The target was the conserved protein YisT from Bacillota.

Target sequence: MTHSALKHLDYHNWANQRVLTHLKSLPEELFTREIKSVFQTVSEVVTHMCVADALWLKIISGAAYEEAKETGMRLKEGLKRKKIDDFISIFHDTALQYEAFFENLEDPDGEITIAHPILGEIKTPISEILHHVVNHGTYHRGNISAMLRQMGEAGVPTDYIYYLLSLKQTT

Starting minibinder sequence: MSELTKKRVMDAFAGYRKLAEEKGGEDFILEFFEDPELPDEALKIIKELAKENGITESEAKEVFKEYLRKVLK

All structures and binding effects described here were computed rather than measured, and may be mistaken.

## Mutant 1: P36N

For this binder, P36N was predicted to hinder binding. Pro36, in the binder's second helix, had rested against target Val51, Lys69, Gly72 and Met73. The asparagine mutant could not be placed reliably, so its contacts were unknown. A polar amide may have suited this largely nonpolar patch less well than the proline ring. The starting design remained the incumbent.

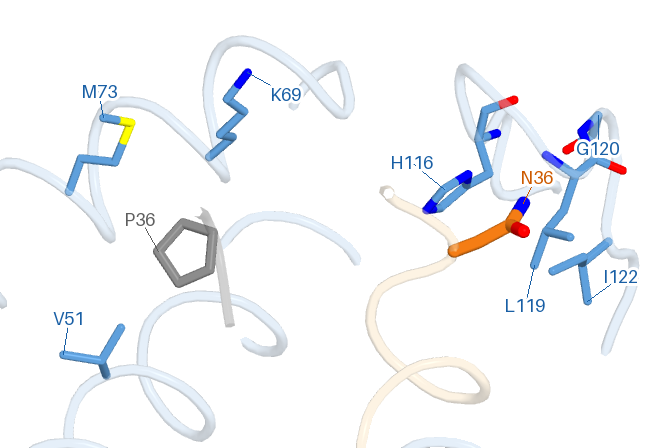
P36N laid onto the earlier pose, with the old side chain gray, the new one orange and target residues, including Val51, Lys69 and Met73, blue. Each close-up shows one of several predicted models, with close polar atoms joined by dashes; only those that persist from model to model count as bonds in the text.

## Mutant 2: G24S

G24S had no appreciable effect on predicted binding. At this binder loop position, glycine and serine alike only grazed target Ser37 and Val38, so the added hydroxyl apparently had little to engage. Elsewhere, binder Glu37 stopped packing against target Lys76. The mutation was not kept.

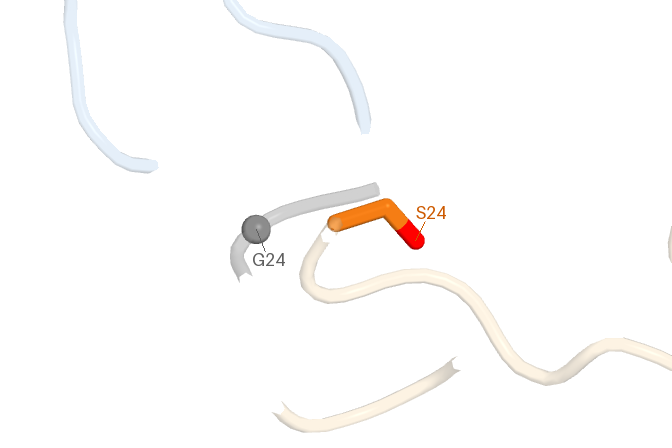
G24S, with no target residue near enough to be drawn.

## Mutant 3: D35A

In the D35A mutant, modelled recognition of the target was poorer. Binder Asp35, in the loop before the second helix, had formed a salt bridge with target Lys76, whereas the alanine mutant gave no dependable binding geometry. The carboxylate may have mattered for charge pairing, for the shape of the loop, or for both. Aspartate was retained.

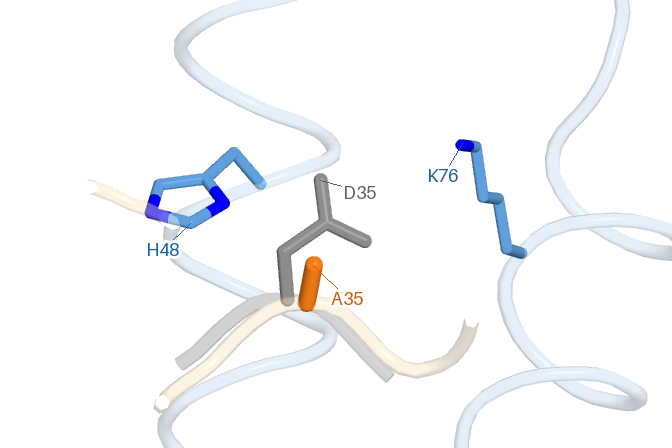
D35A beside target His48 and Lys76.

## Mutant 4: P39L

The P39L mutant was judged an improved binder in the predictions. Pro39, in the binder's second helix, had touched only target Tyr65. Leucine kept that contact and extended to target Lys69, Pro117 and Ile118, suggesting that its longer hydrophobic side chain filled space between a target helix and a neighbouring loop. Removing proline may also have favored the binder's helix.

New packing appeared elsewhere too, as binder Phe33, Asp35 and Pro36 met target Tyr65, His48 and Leu55, respectively. This mutant became the incumbent.

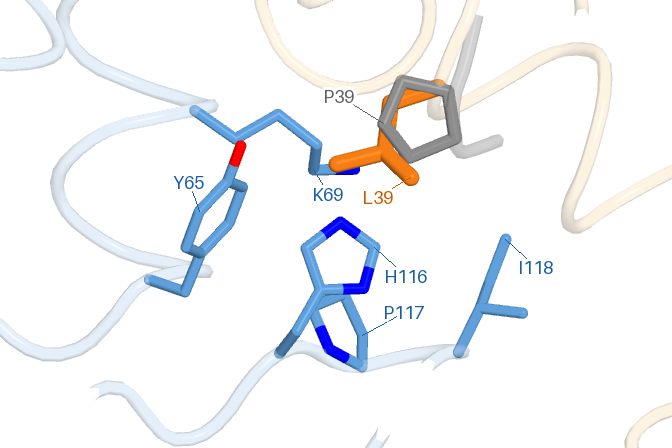
P39L among target Tyr65, Lys69, His116, Pro117 and Ile118.

## Mutant 5: E34W

E34W was computed to be binding-neutral for this binder. Glu34, in the binder loop, had hydrogen-bonded to target Trp56 and His132 and lain against His136. Tryptophan gave up those bonds and settled against target Trp56, Ile59, Tyr65, Ile114 and His116. Meanwhile, binder Phe32 parted from target His116 and Leu119, and binder Phe33 from target Trp56. The new hydrophobic contact may simply have offset these losses, and the incumbent stood.

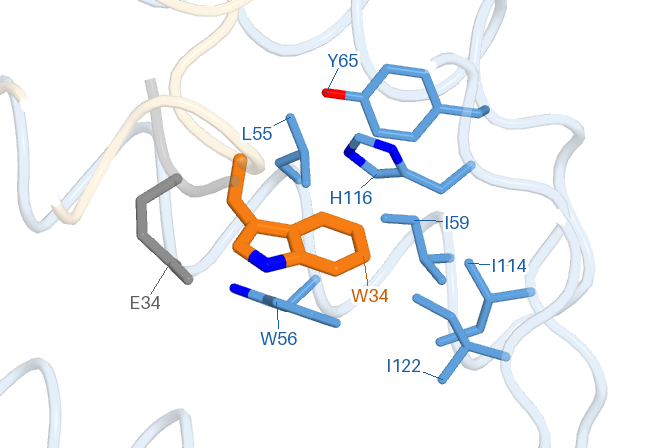
E34W with target residues including Trp56, Ile59, Tyr65, Ile114 and His116.

## Mutant 6: E31T

E31T left predicted binding essentially unchanged. Binder loop residue Glu31 had hydrogen-bonded to target His48, His136 and His140, whereas threonine made no lasting contact. Binder Lys61 gained packing against target Ile118, while binder Asp35 and Pro36 lost theirs against target His48 and Leu55, respectively. The histidine bonds seemed to bring little net benefit, perhaps because a carboxylate must shed water to form them. The mutation was not adopted.

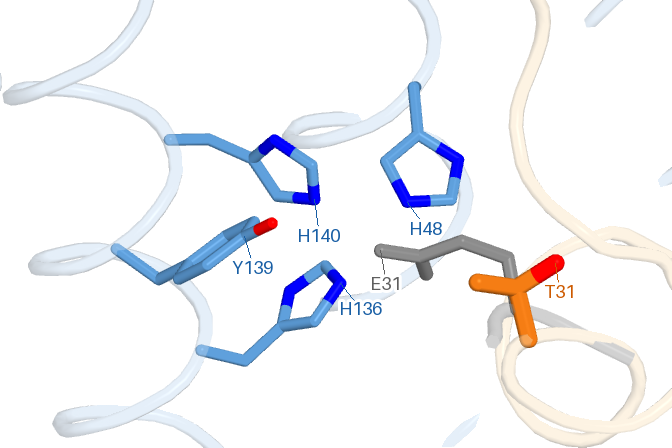
E31T near target His48, His136, Tyr139 and His140.

## Mutant 7: G24L

With G24L, recognition of the target was predicted to be poorer. Gly24 had no persistent target contact in the incumbent, and leucine merely brushed target Val38, but the surrounding contacts changed. Binder Asp27 and Leu30 engaged target Tyr139, the former with a hydrogen bond, while binder Glu26, Phe33 and Asp35 lost their packing against target Phe39, Tyr65 and His48, respectively. Since serine had been tolerated, leucine's bulk probably displaced the loop. Glycine stayed.

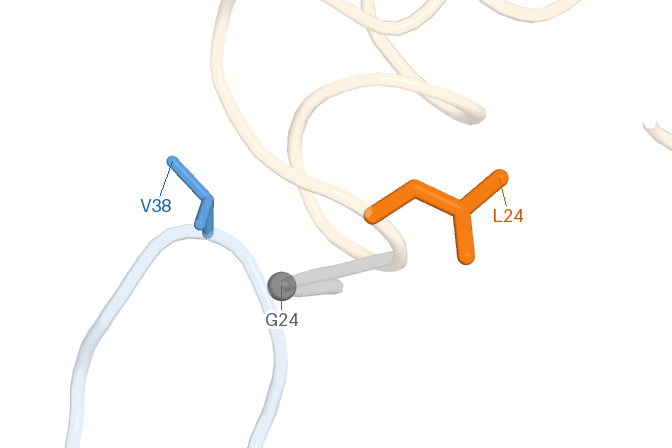
G24L near target Val38, with the old binder laid onto the new pose.

## Mutant 8: E31A

The computed verdict on E31A was an equivalent binder. Like threonine, alanine gave up the loop's hydrogen bonds to target His48, His136 and His140 and found no replacement. The same secondary shifts recurred, and binder Leu68 additionally met target Leu119. This strengthened the inference that Glu31 was dispensable despite its well-connected appearance. The incumbent was unchanged.

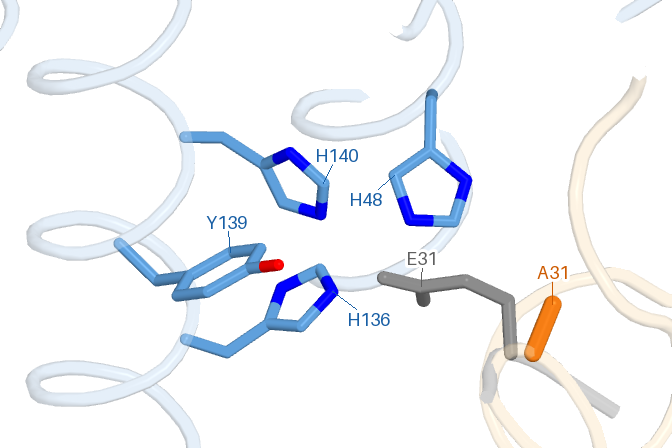
E31A near target His48, His136, Tyr139 and His140.

## Mutant 9: E34D

For this binder, E34D was predicted to help binding. Aspartate preserved the loop's hydrogen bonds to target Trp56 and His132 and its packing against His136, although it no longer packed against the first two. Binder Phe33 and Pro36 also lost packing against target Tyr65 and Leu55, respectively.

The contacts alone therefore did not explain the gain. One possibility was that the shorter side chain made the same bonds with less strain or less loss of flexibility. E34D joined P39L in the incumbent.

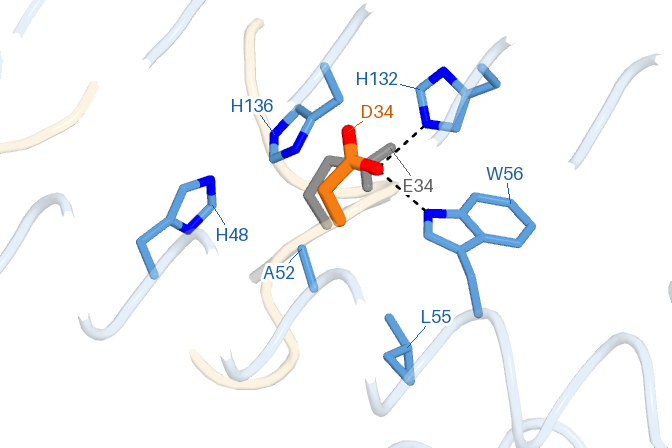
E34D with target residues including Trp56, His132 and His136.

## Mutant 10: E37D

E37D made no clear difference to modelled binding. At this position in the binder's second helix, either acid lay against target Lys76 and formed a salt bridge with it. The flexible lysine could presumably accommodate both lengths. Glu37 was retained.

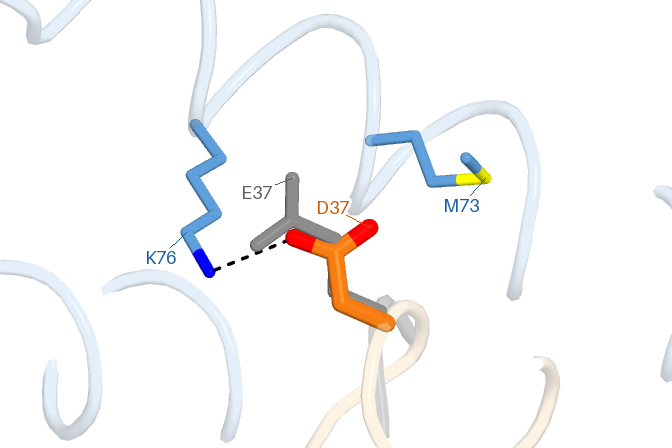
E37D beside target Met73 and Lys76.

## Mutant 11: E31W

In the E31W mutant, predicted recognition of the target was poorer. Tryptophan exchanged the loop's hydrogen bonds to target His48, His136 and His140 for packing against target Tyr139. Threonine and alanine had lost the same bonds without penalty, albeit in an earlier incumbent, so the difficulty of fitting a large indole here was the likelier cause. The mutation was discarded.

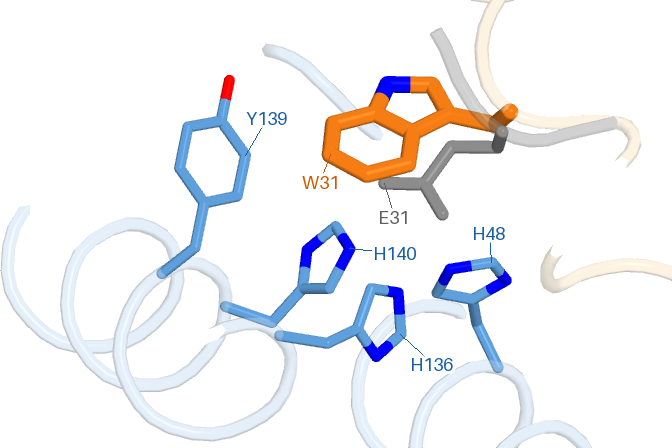
E31W near target His48, His136, Tyr139 and His140.

## Mutant 12: D40W

The predictions classed D40W as an impaired binder. Asp40, in the binder's second helix, had formed a salt bridge with target Lys69 and touched target Met73. Tryptophan held no stable contact with the target, so a useful charge pair was probably lost without compensation. The incumbent kept Asp40.

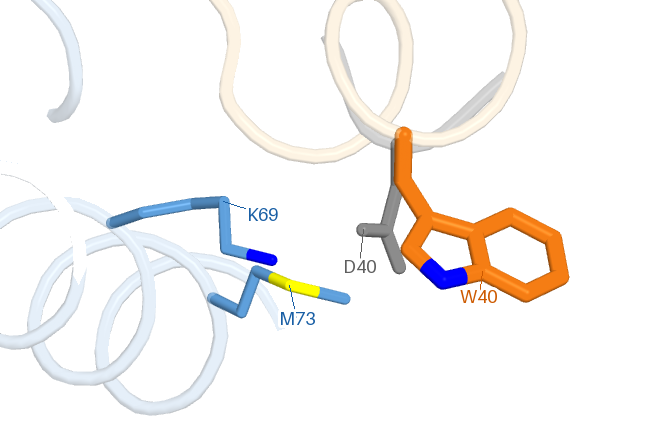
D40W with target Lys69 and Met73.

## Mutant 13: P36H

P36H was modelled as binding-neutral in this binder. Histidine maintained the second helix's contact with target Lys69, Gly72 and Met73, though not with Val51. Also lost were the backbone hydrogen bond from binder Phe33 to target Tyr65, the salt bridge from binder Asp35 to target Lys76, and the packing of binder Leu39 against target Lys69.

Proline thus appeared replaceable, perhaps because another ring could cover this patch better than asparagine. The result also suggested that the D35A penalty involved more than the salt bridge. Pro36 was carried forward.

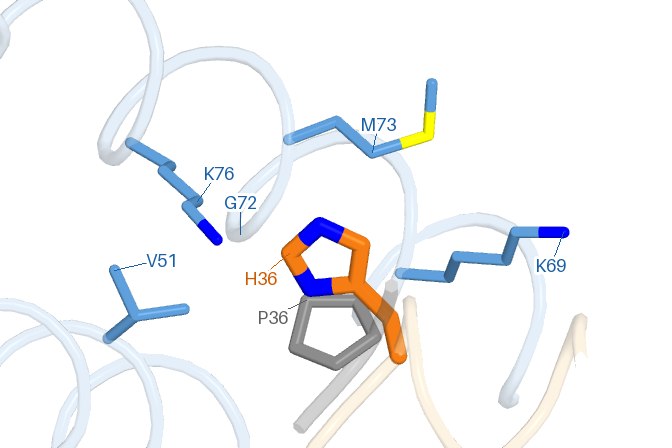
P36H among target Val51, Lys69, Gly72, Met73 and Lys76.

## Mutant 14: F33M

F33M improved predicted binding. Binder loop residue Phe33 had lain against target Trp56, His116, Leu119 and Ile122. Methionine retained the contacts with His116 and Leu119, along with the backbone hydrogen bond to target Tyr65, but added none. The contacts did not account for the improvement, although a flexible thioether may have fitted this site more comfortably than a rigid ring. The incumbent now carried F33M, E34D and P39L.

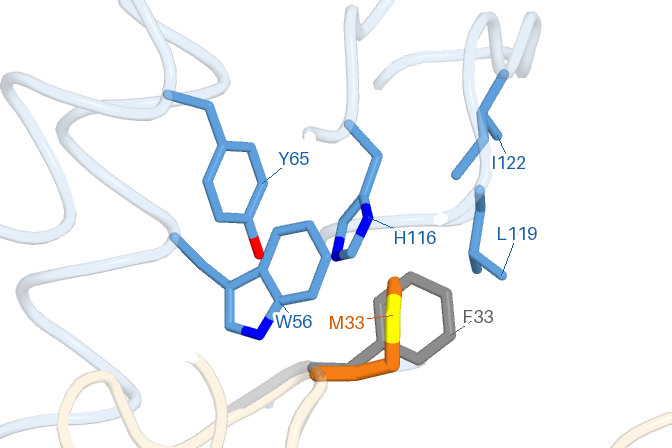
F33M among target Trp56, Tyr65, His116, Leu119 and Ile122.

## Mutant 15: L43F

With L43F, computed recognition of the target was poorer. Leu43, in the binder's second helix, had rested on target Ile118, and phenylalanine reached target Pro117 as well. Binder Lys61 and Lys65 gained contact with Ile118, but binder Ile46 lost it, and binder Phe32 and Lys65 separated from target Leu119. The larger ring seemingly disturbed the fit of its neighbours around this target loop. Leucine was kept.

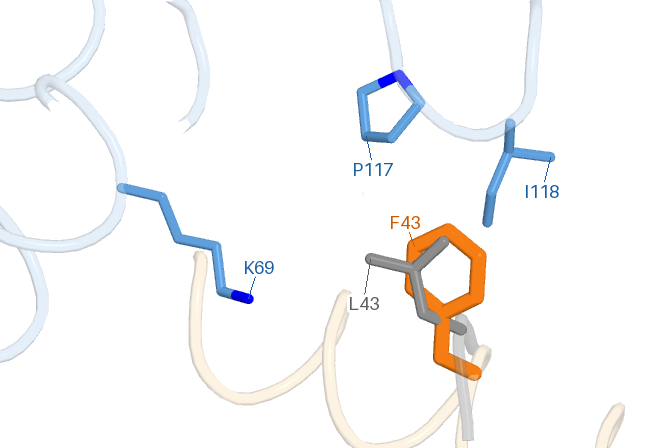
L43F near target Lys69, Pro117 and Ile118.

## Mutant 16: F64M

For F64M, the predicted verdict was an impaired binder. Both side chains reached from the binder's third helix to target Ile118, so the contacts offered no explanation. The aromatic ring may have covered the isoleucine better or supported the binder's fold. The exchange favored at position 33 thus did not transfer to position 64, and it was not adopted.

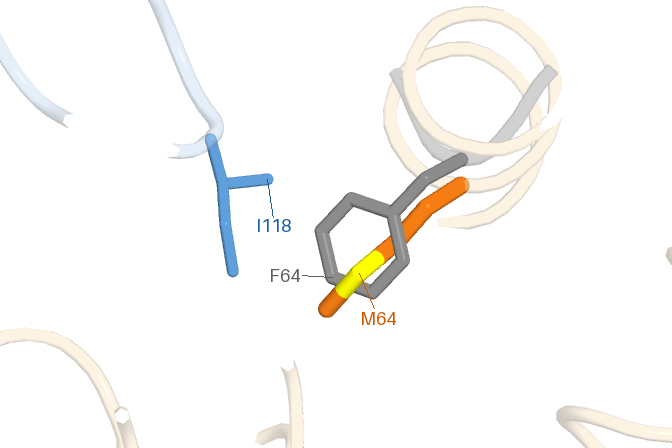
F64M beside target Ile118.

## The final design and the preferences of YisT

The best design overall was mutant 14, which combined P39L, E34D and F33M. It was predicted to bind far better than the starting design, and its interface was modelled with confidence.

Final sequence: MSELTKKRVMDAFAGYRKLAEEKGGEDFILEFMDDPELLDEALKIIKELAKENGITESEAKEVFKEYLRKVLK

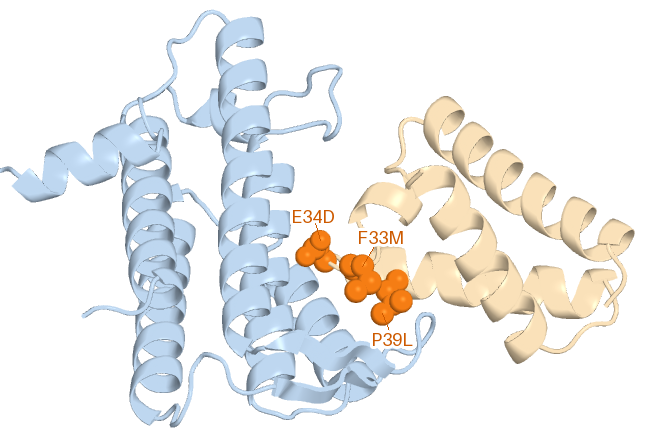
The final complex, with the target pale blue, the binder pale orange and the side chains that differ from the start as orange spheres.

The predictions favored a fitted hydrophobic surface around the target loop from His116 to Leu119, supplied by binder Phe32, Met33, Leu39, Leu43, Ile46 and Phe64. Among the residues compared, they preferred flexible methionine at 33, leucine at 39 and 43, and aromatic phenylalanine at 64. At binder position 36, proline or histidine suited the patch around target Gly72 and Met73.

They also favored acidic side chains nearby: binder Asp34 for target Trp56 and His132, binder Asp35 for target His48 and Lys76, and binder Asp40 for target Lys69. Either acid served at binder position 37, while position 31 accepted small residues as readily as glutamate.

On the binder, the predictions argued against bulky residues at 24 and 31, asparagine at 36, phenylalanine at 43, methionine at 64, and giving up the aspartate at 35 or 40.